Student: The target is telomere replication protein EST3 from Candida albicans: MFRSVSLSSLIPFLIIVSIAMQRPENDVPMIMQSSWLVNEVIKSINSNGQYINALIKKDFQPTVLPVSFILRILKFTATTDSKDITAVLADSTHKIFAIFLFFPAIVDFENKYHHRMTYNTRSCLIRIHKANLKFMDKSTVKKCYGRKSDGGLAIAVLEVLEFDIFFKDQYSFINSIENRLKYVYDDVEYNQLCGKKKHKPEYEDLMCDI

The starting minibinder is: MWELLMRVNYNVQYSDYMEKKDVEYELKKLFGELLEELEKMKEEGYEEYQIKAFEELVKAHEKVLNEFEAEN

A model of the two together, with the target as the first chain:
């Protein structure tokens, strides 16, 4: 059996450097602990479960940290007729389907950065300031993301309303990482809450161009 | 500097999902860049405690790289 070298021994040194450079401890060390997607999705679905017909999680629970919910853009997948952009986003452990709303998210981004939202932004870390959890029907998921799914169940997607660039980097291993990360939809608790019950989708019949 | 720290953090979080040769390549490349940043800090008048903190990170990164190479 091969003994694995642990890179986690670097974490204390990253914290010390962050403090020495007078950056908030949250900017670097908290990102290392940002396995948050599946927990927030589960929490969002549970908070709506008290209303039998409530499929929509209105907003993510806001974070008070300067490093709000951080996600990496793994890839862009489609553009809808409403000019929304669909993408696959990931935290440190899981990936999720997302839709960036043209208004306000993309318009605000392009006004701030003066380039198209998709220009040179694949692999970037973004910070989510405002998002909803919405359900999307299977045929729309297949059109926009290419995922086949079992049965007729709608799946949760992240509807992004406000975000900015946290870090621009070139990540040479993004394809390898994308293939190895689990989808939120593979989580046991997610499937217990969603995979056995019908959720009325808020997104259906979208016209998508790749 | 900040981008380098984020890359160290990324390697900590994702190395278990990467091929062994890709991890080694990233560790070697990043080590070189960390060394360059340290030299730049010494030339740009950073405070001694700042340089020392970064130097300790570079040493820790080198130790991890050496251990990784020794076990593979």
């Amino acid at each position: 059996m091969f003994r694995s070298v642990s890179l986690s021994s670097l974490i204390p040194f990253l914290i010390i450097v962050s403090i020495a450079m007078q950056r908030p401890e949250n900017d670097v060390p908290m990102i290392m602990q940002s396995s948050w997607l599946v927990n927030e999705v589960i929490k969002s679905i549970n908070s709506n479960g008290q209303y039998i017909n409530a499929l929509i999680k209105k907003d993510f629970q806001p974070t008070v940290l300067p490093v709000s919910f951080i996600l990496r853009i793994l890839k862009f997948t489609a553009t809808t007729d409403s000019k929304d952009i669909t993408a696959v986003l990931a935290d440190s452990t899981h990936k999720i389907f997302a839709i960036f709303l043209f208004f306000p998210a993309i318009v605000d981004f392009e006004n701030k950065y003066h380039h198209r939202m998709t220009y040179n932004t694949r692999s970037c870390l973004i910070r989510i300031h405002k998002a909803n959890l919405k359900f999307m029907d299977k045929s729309t998921v297949k059109k926009c993301y290419g995922r086949k799914s079992d049965g007729g169940l709608a799946i949760a997607v992240l509807e992004v309303l406000e975000f900015d660039i946290f870090f621009k980097d070139q990540y040479s291993f993004i394809n390898s990482i994308e293939n190895r990360l689990k989808y939120v939809y593979d989580d046991v608790e997610y499937n217990q809450l969603c995979g056995k019950k019908k959720h009325k989708p808020e997104y259906e019949d979208l016209m998508c161009d790749i | 500097m900040w981008e380098l720290l984020m890359r160290v953090n990324y390697n900590v979080q994702y190395s278990d999902y990467m091929e062994k040769k890709d991890v080694e390549y990233e560790l070697k490349k990043l080590f070189g860049e960390l060394l360059e940043e340290l030299e730049k800090m010494k030339e740009e008048g950073y405070e001694e405690y700042q340089i020392k903190a970064f130097e300790e990170l570079v040493k820790a990164h080198e130790k991890v790289l050496n251990e990784f190479e020794a076990e593979n």

Tutor: Every structure and effect on binding described here comes from prediction, not laboratory measurement.

Student: Binder Glu26, in helix 2, only grazes target Phe173. Does E26N reduce the predicted hold on the target?

Tutor: No, the predicted hold becomes firmer, and this mutant becomes the baseline. Asn26 has no steady partner and the binder shifts, so the contacts don't explain the gain.

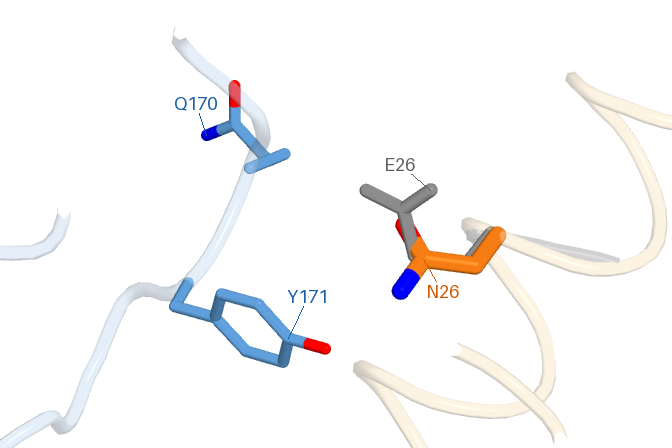
E26N near target Gln170 and Tyr171, with the old side chain overlaid in gray, the new one orange and target residues blue. In every panel, a dashed line is a polar contact in that particular model; the discussion ignores those that don't recur across predictions.

Student: Binder Val12 contacts target Leu7, Leu10 and Ile11, while binder Gln13 brushes target Ile11 and binder Glu56 meets target Phe13. How do V12I, Q13E and E56M together affect predicted affinity?

Tutor: Negatively, so the baseline stays. Binder Ile12 adds target Ser8, but the pose moves and binder Leu5 loses target Val17. No single mutation can be blamed.

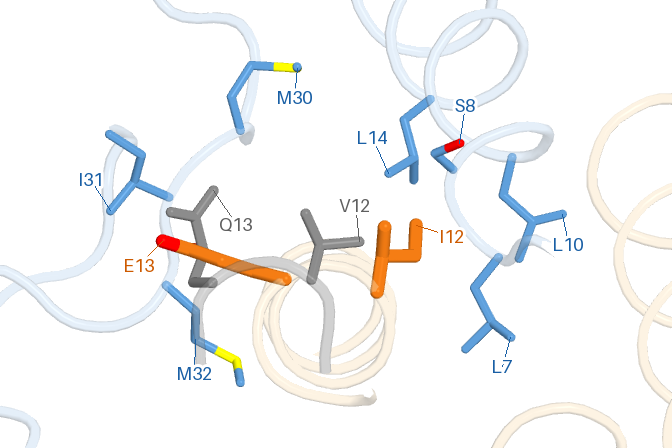
V12I and Q13E near target Leu7, Ser8, Leu10 and Met32.

Student: Binder Ala53, in helix 3, rests on target Val17. Is modelled binding lower or higher after A53L?

Tutor: Essentially the same, so alanine stays. Leu53 meets target Ile16 instead, perhaps just trading one hydrophobic contact for another.

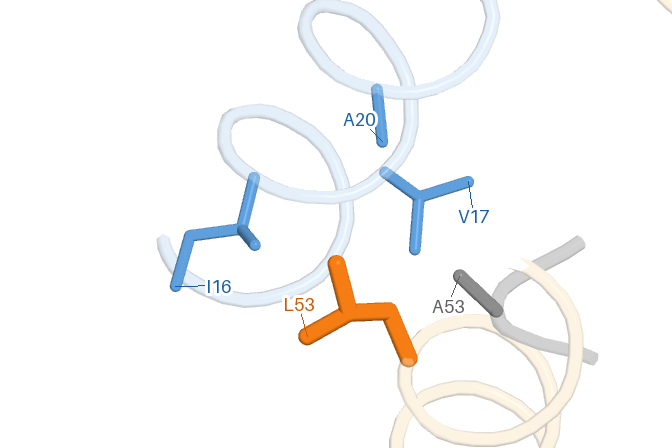
A53L beside target Ile16, Val17 and Ala20.

Student: Binder Val8, in helix 1, touches target Leu14. Should V8I count as a predicted gain of binding?

Tutor: No, it is predicted to be neutral and isn't kept. Ile8 touches the same leucine, so its extra carbon seems to add little.

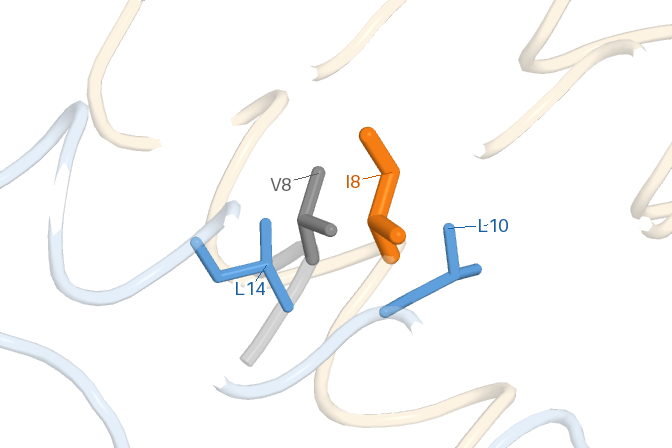
V8I beside target Leu10 and Leu14.

Student: Binder Ser15 skims target Leu7, and binder Glu56 and Phe68 lie against target Phe13 and Val5, respectively. Do S15A, E56M and F68W loosen the computed hold?

Tutor: No, the computed hold is about the same, and none is retained. Binder Trp68 adds target Leu7 while the other two keep their partners, suggesting that more hydrophobic surface isn't automatically useful.

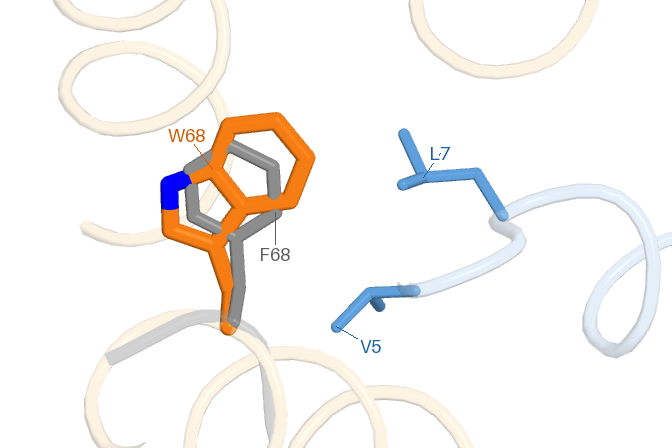
F68W beside target Val5 and Leu7.

Student: Binder Met6 contacts target Ile31, binder Asn11 grazes target Leu7, and binder His61 meets target Leu10. Is the predicted effect of M6D, N11L and H61V positive, negative or null?

Tutor: Null, leaving the baseline unchanged. Binder Asp6 forms a salt bridge with target Arg23, and binder Leu11 settles against target Leu7. Contacts lost elsewhere with target Leu14 and Val17 may offset these.

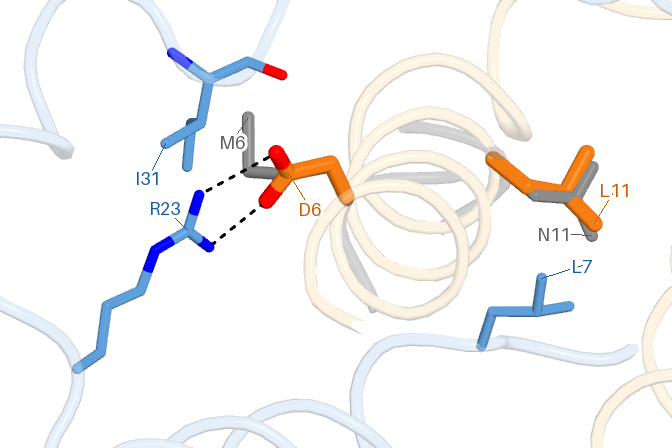
M6D and N11L with target Leu7, Arg23 and Ile31.

Student: Binder Val12 sits among target Leu7, Leu10 and Ile11, binder Lys21 has no steady partner, and binder Glu67 touches target Val5. Is predicted binding lower or higher after V12Y, K21I and E67I?

Tutor: Far lower, and they are discarded. The binder can't be placed reliably, so its contacts are unknown. Tyrosine may be too bulky for the valine's site, but that mutation isn't isolated.

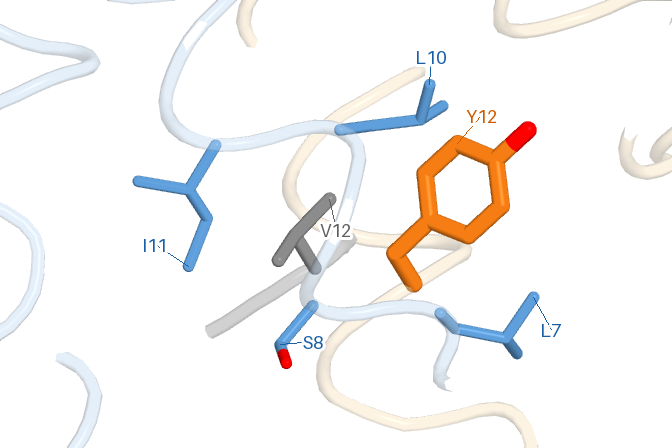
V12Y with target Leu7, Ser8, Leu10 and Ile11.

Student: Binder Tyr14, in helix 1, makes no lasting target contact. Is Y14Q a predicted gain-of-binding mutant?

Tutor: No, it is predicted to lose binding, so tyrosine stays. Gln14 touches target Met30 and Met32 and hydrogen-bonds to target Tyr171. However, binder helix 3 loses its contacts with target Val5, which may cost more.

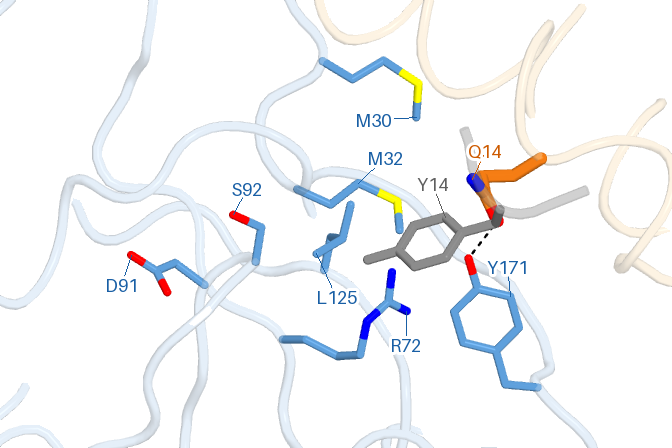
Y14Q near target Met30, Met32 and Tyr171.

Student: Binder Asn9 touches target Leu14, binder Gln13 brushes target Ile11, and binder Glu19, in a loop, lacks a steady partner. Do N9L, Q13E and E19P weaken the expected hold?

Tutor: No, the expected hold hardly changes, and the baseline stands. Binder Leu9 and Glu13 both reach target Ser34, but binder Phe68 and Glu71 leave target Val5, possibly an even exchange.

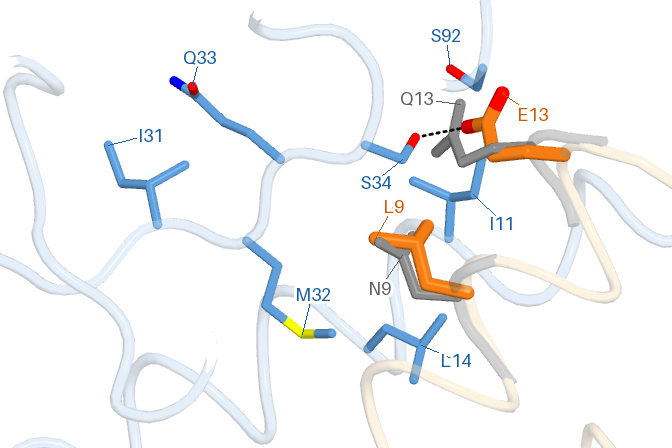
N9L and Q13E near target Leu14, Met32, Ser34 and Ser92.

Student: Binder Glu3, early in helix 1, has no stable target contact. What is the effect of E3L on computed affinity?

Tutor: Strongly negative, so glutamate stays. No reliable binding arrangement emerges, and the baseline's contacts don't explain why.

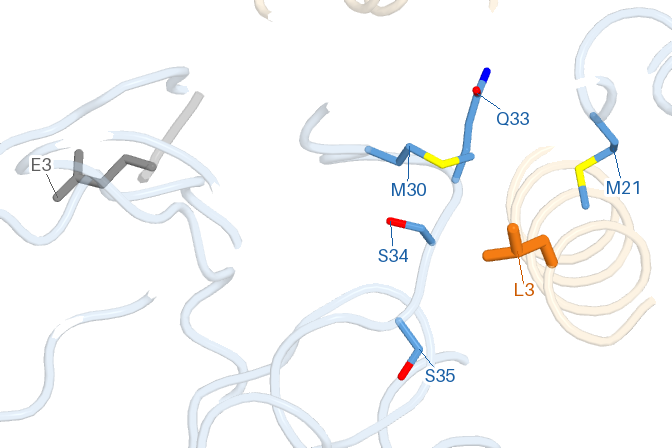
E3L with target Met21, Met30 and Ser34.

Student: Binder Met6 rests on target Ile31, while Lys20 and Lys29 in binder helix 2 lack steady partners. Is predicted binding lower or higher after M6D, K20P and K29V?

Tutor: Higher, and all three enter the baseline. In a shifted pose, binder Val29 meets target Tyr113 and Ile165, while binder Asp6 and Glu3 form salt bridges with target Arg23 and Arg127, respectively. Binder Pro20 remains unengaged. Charge pairing and a hydrophobic foothold for helix 2 may cooperate, though M6D also belongs to an earlier neutral combination.

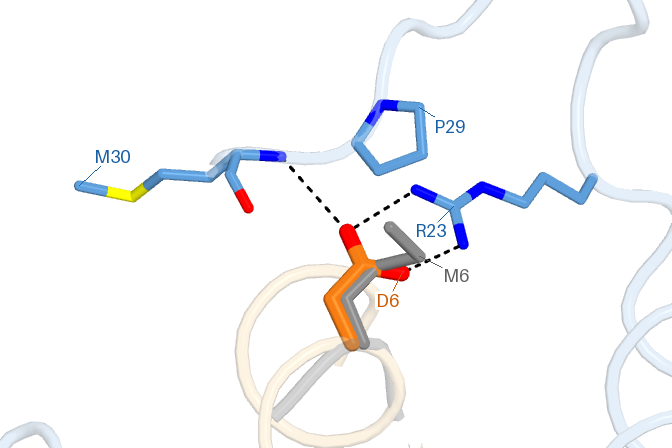
M6D beside target Arg23, Pro29 and Met30.

Student: Binder Leu5 contacts target Leu14 and Val17, binder Ser15 grazes target Leu7, and binder Phe68 covers target Val5 and Leu7. Do L5W, S15Y and F68L bring a predicted gain?

Tutor: No, a predicted loss, so they are dropped. Binder Trp5 adds target Ser18 and binder Tyr15 hydrogen-bonds to target Ser6, but binder Leu68 retains only target Val5. The larger rings may displace helix 1, which loses its salt bridge to target Arg127.

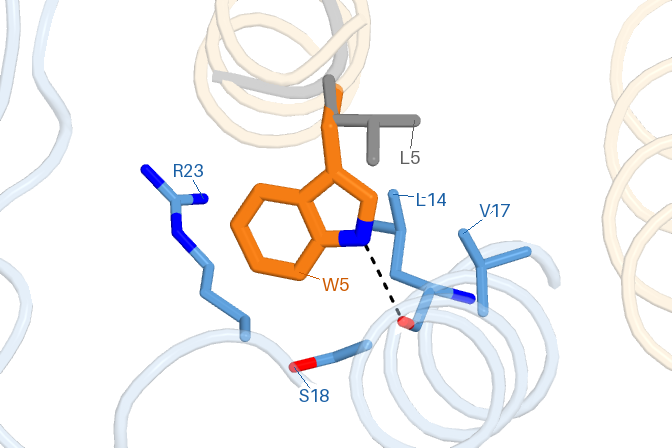
L5W beside target Leu14, Val17 and Ser18.

Student: Binder Arg7, Asn26 and Gln50 hydrogen-bond to the target backbone at Phe166, Lys168 and Ala20, respectively. Do R7K, N26Y and Q50I reduce the modelled hold?

Tutor: Yes, the modelled hold is reduced, and the baseline stays. Those backbone bonds all disappear, and a new hydrogen bond from binder Tyr26 to target Asp169 apparently doesn't compensate. Their separate costs are unknown.

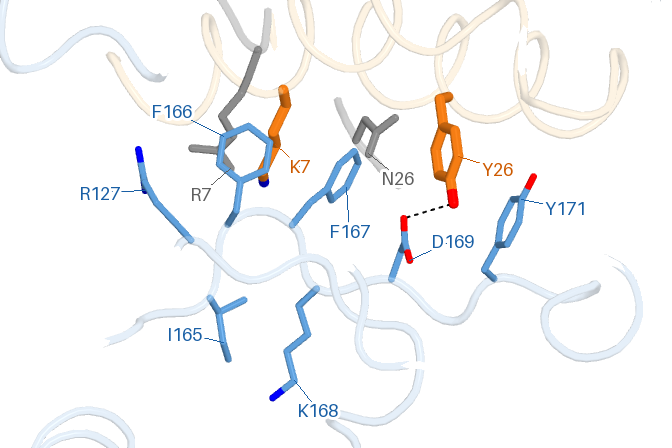
R7K and N26Y near target Phe166, Phe167, Lys168 and Asp169.

Student: Binder Glu3 and Asp6 pair with target Arg127 and Arg23, and binder Glu71 bonds to the backbone of target Val5. Are E3Y, D6Q and E71F positive, negative or null for predicted affinity?

Tutor: Negative, so none is kept. Binder Tyr3 finds target Phe60 and Val67, binder Gln6 touches target Val28 and Pro29, and binder Phe71 meets target Arg3 and Val5. These contacts probably can't replace the lost salt bridges and backbone bond.

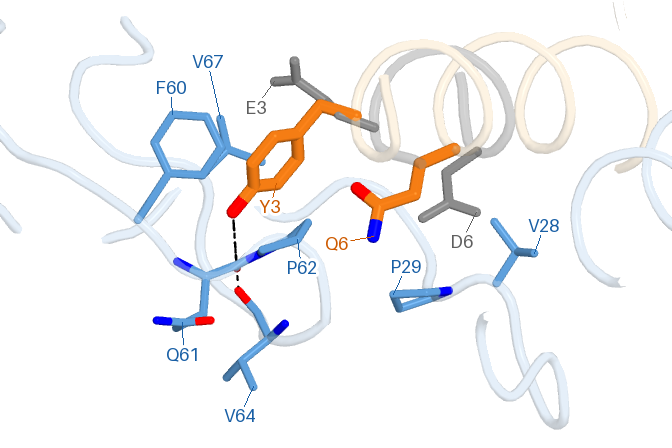
E3Y and D6Q near target Val28, Pro29, Phe60 and Val67.

Student: Binder Asn11 now touches target Leu7 and Phe167. Is computed binding lower or higher with N11L alone?

Tutor: Lower, so this mutant is set aside. Leu11 keeps both partners, but the binder loses its salt bridge to target Arg127 and its backbone bond to target Lys168, suggesting an indirect cost.

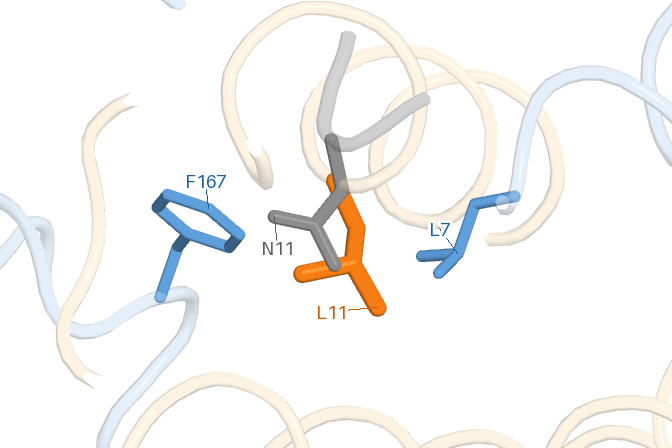
N11L beside target Leu7 and Phe167.

Student: Binder Gly32 and Leu65 have no steady partners, and binder Asn11 still touches target Leu7 and Phe167. Is N11L with G32I and L65K a predicted gain-of-binding mutant?

Tutor: Yes, it gains predicted binding and becomes the baseline. Binder Ile32 lies against target Lys112 and Tyr113, and binder Glu36 forms a salt bridge with that lysine. Binder Leu11 keeps the same partners, and binder Lys65 has none. Since N11L alone is unfavorable, the extended helix 2 contact is a plausible cause, though G32I isn't isolated.

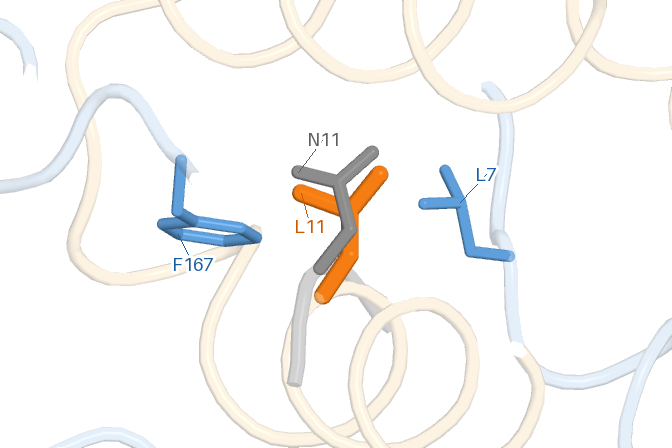
N11L in the combined mutant, beside target Leu7 and Phe167.

Student: Binder Glu56, in helix 3, leans on target Phe13. Does E56M alone reduce the predicted hold?

Tutor: No, the predicted hold is essentially unaffected, and glutamate stays. Met56 meets the same ring, which may be content with the carbon portion of either side chain.

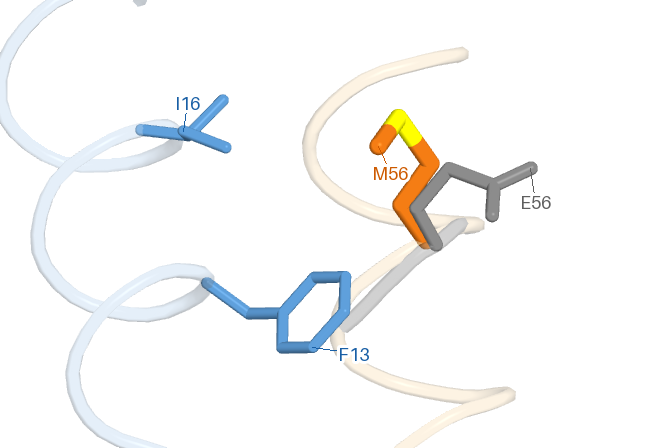
E56M beside target Phe13 and Ile16.

Student: Binder Glu3 and Glu36 pair with target Arg127 and Lys112, and binder Val29 contacts target Tyr113 and Ile165. What do E3F, V29W and E36D do to expected affinity?

Tutor: The expected effect is strongly negative, so they are rejected. Binder Phe3 touches target Arg127 without pairing charges, binder Trp29 trades target Ile165 for Lys112, and binder Asp36 has no steady contact. Aspartate may be too short and tryptophan too large, but the effects can't be separated.

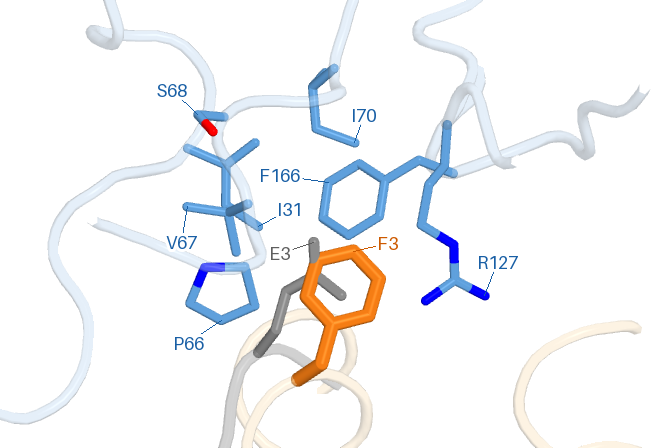
E3F near target Ile31, Val67, Arg127 and Phe166.

Student: Which design is best overall?

Tutor: The one carrying M6D, N11L, K20P, E26N, K29V, G32I and L65K. It is predicted to bind far better than the start, with moderate confidence in its interface. Its sequence is: MWELLDRVNYLVQYSDYMEPKDVEYNLKVLFIELLEELEKMKEEGYEEYQIKAFEELVKAHEKVKNEFEAEN

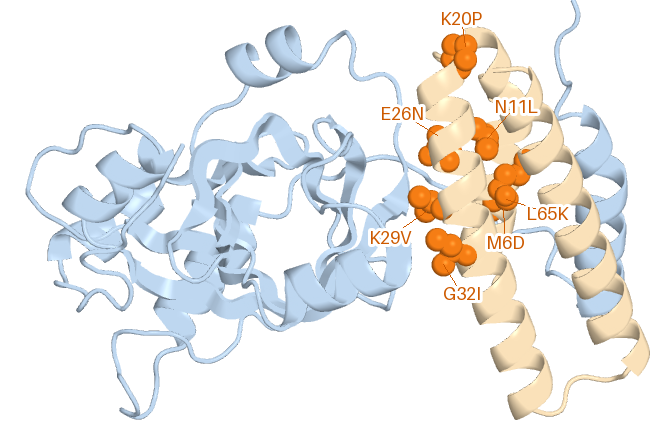
The final complex, with the target pale blue, the binder pale orange and mutated side chains as orange spheres.

Student: What does this target want from a binder?

Tutor: The predictions favor hydrophobic contact with target Leu7, Leu10, Phe13, Leu14 and Val17, supplied by modestly sized side chains such as binder Leu5, Val8, Val12, Leu57 and Val64. Binder Val29 and Ile32 add an aliphatic patch around target Tyr113, while the end of helix 3 stays against target Val5.

Around these, they favor acidic residues at binder positions 3, 6 and 36, facing target Arg127, Arg23 and Lys112, and hydrogen bonds to the target backbone from binder Arg7, Asn26 and Gln50.

They disfavor replacing binder Glu3 with a hydrophobic residue. Large aromatics at binder positions 5, 12, 26 and 29 also look risky, although that evidence comes only from combined mutations.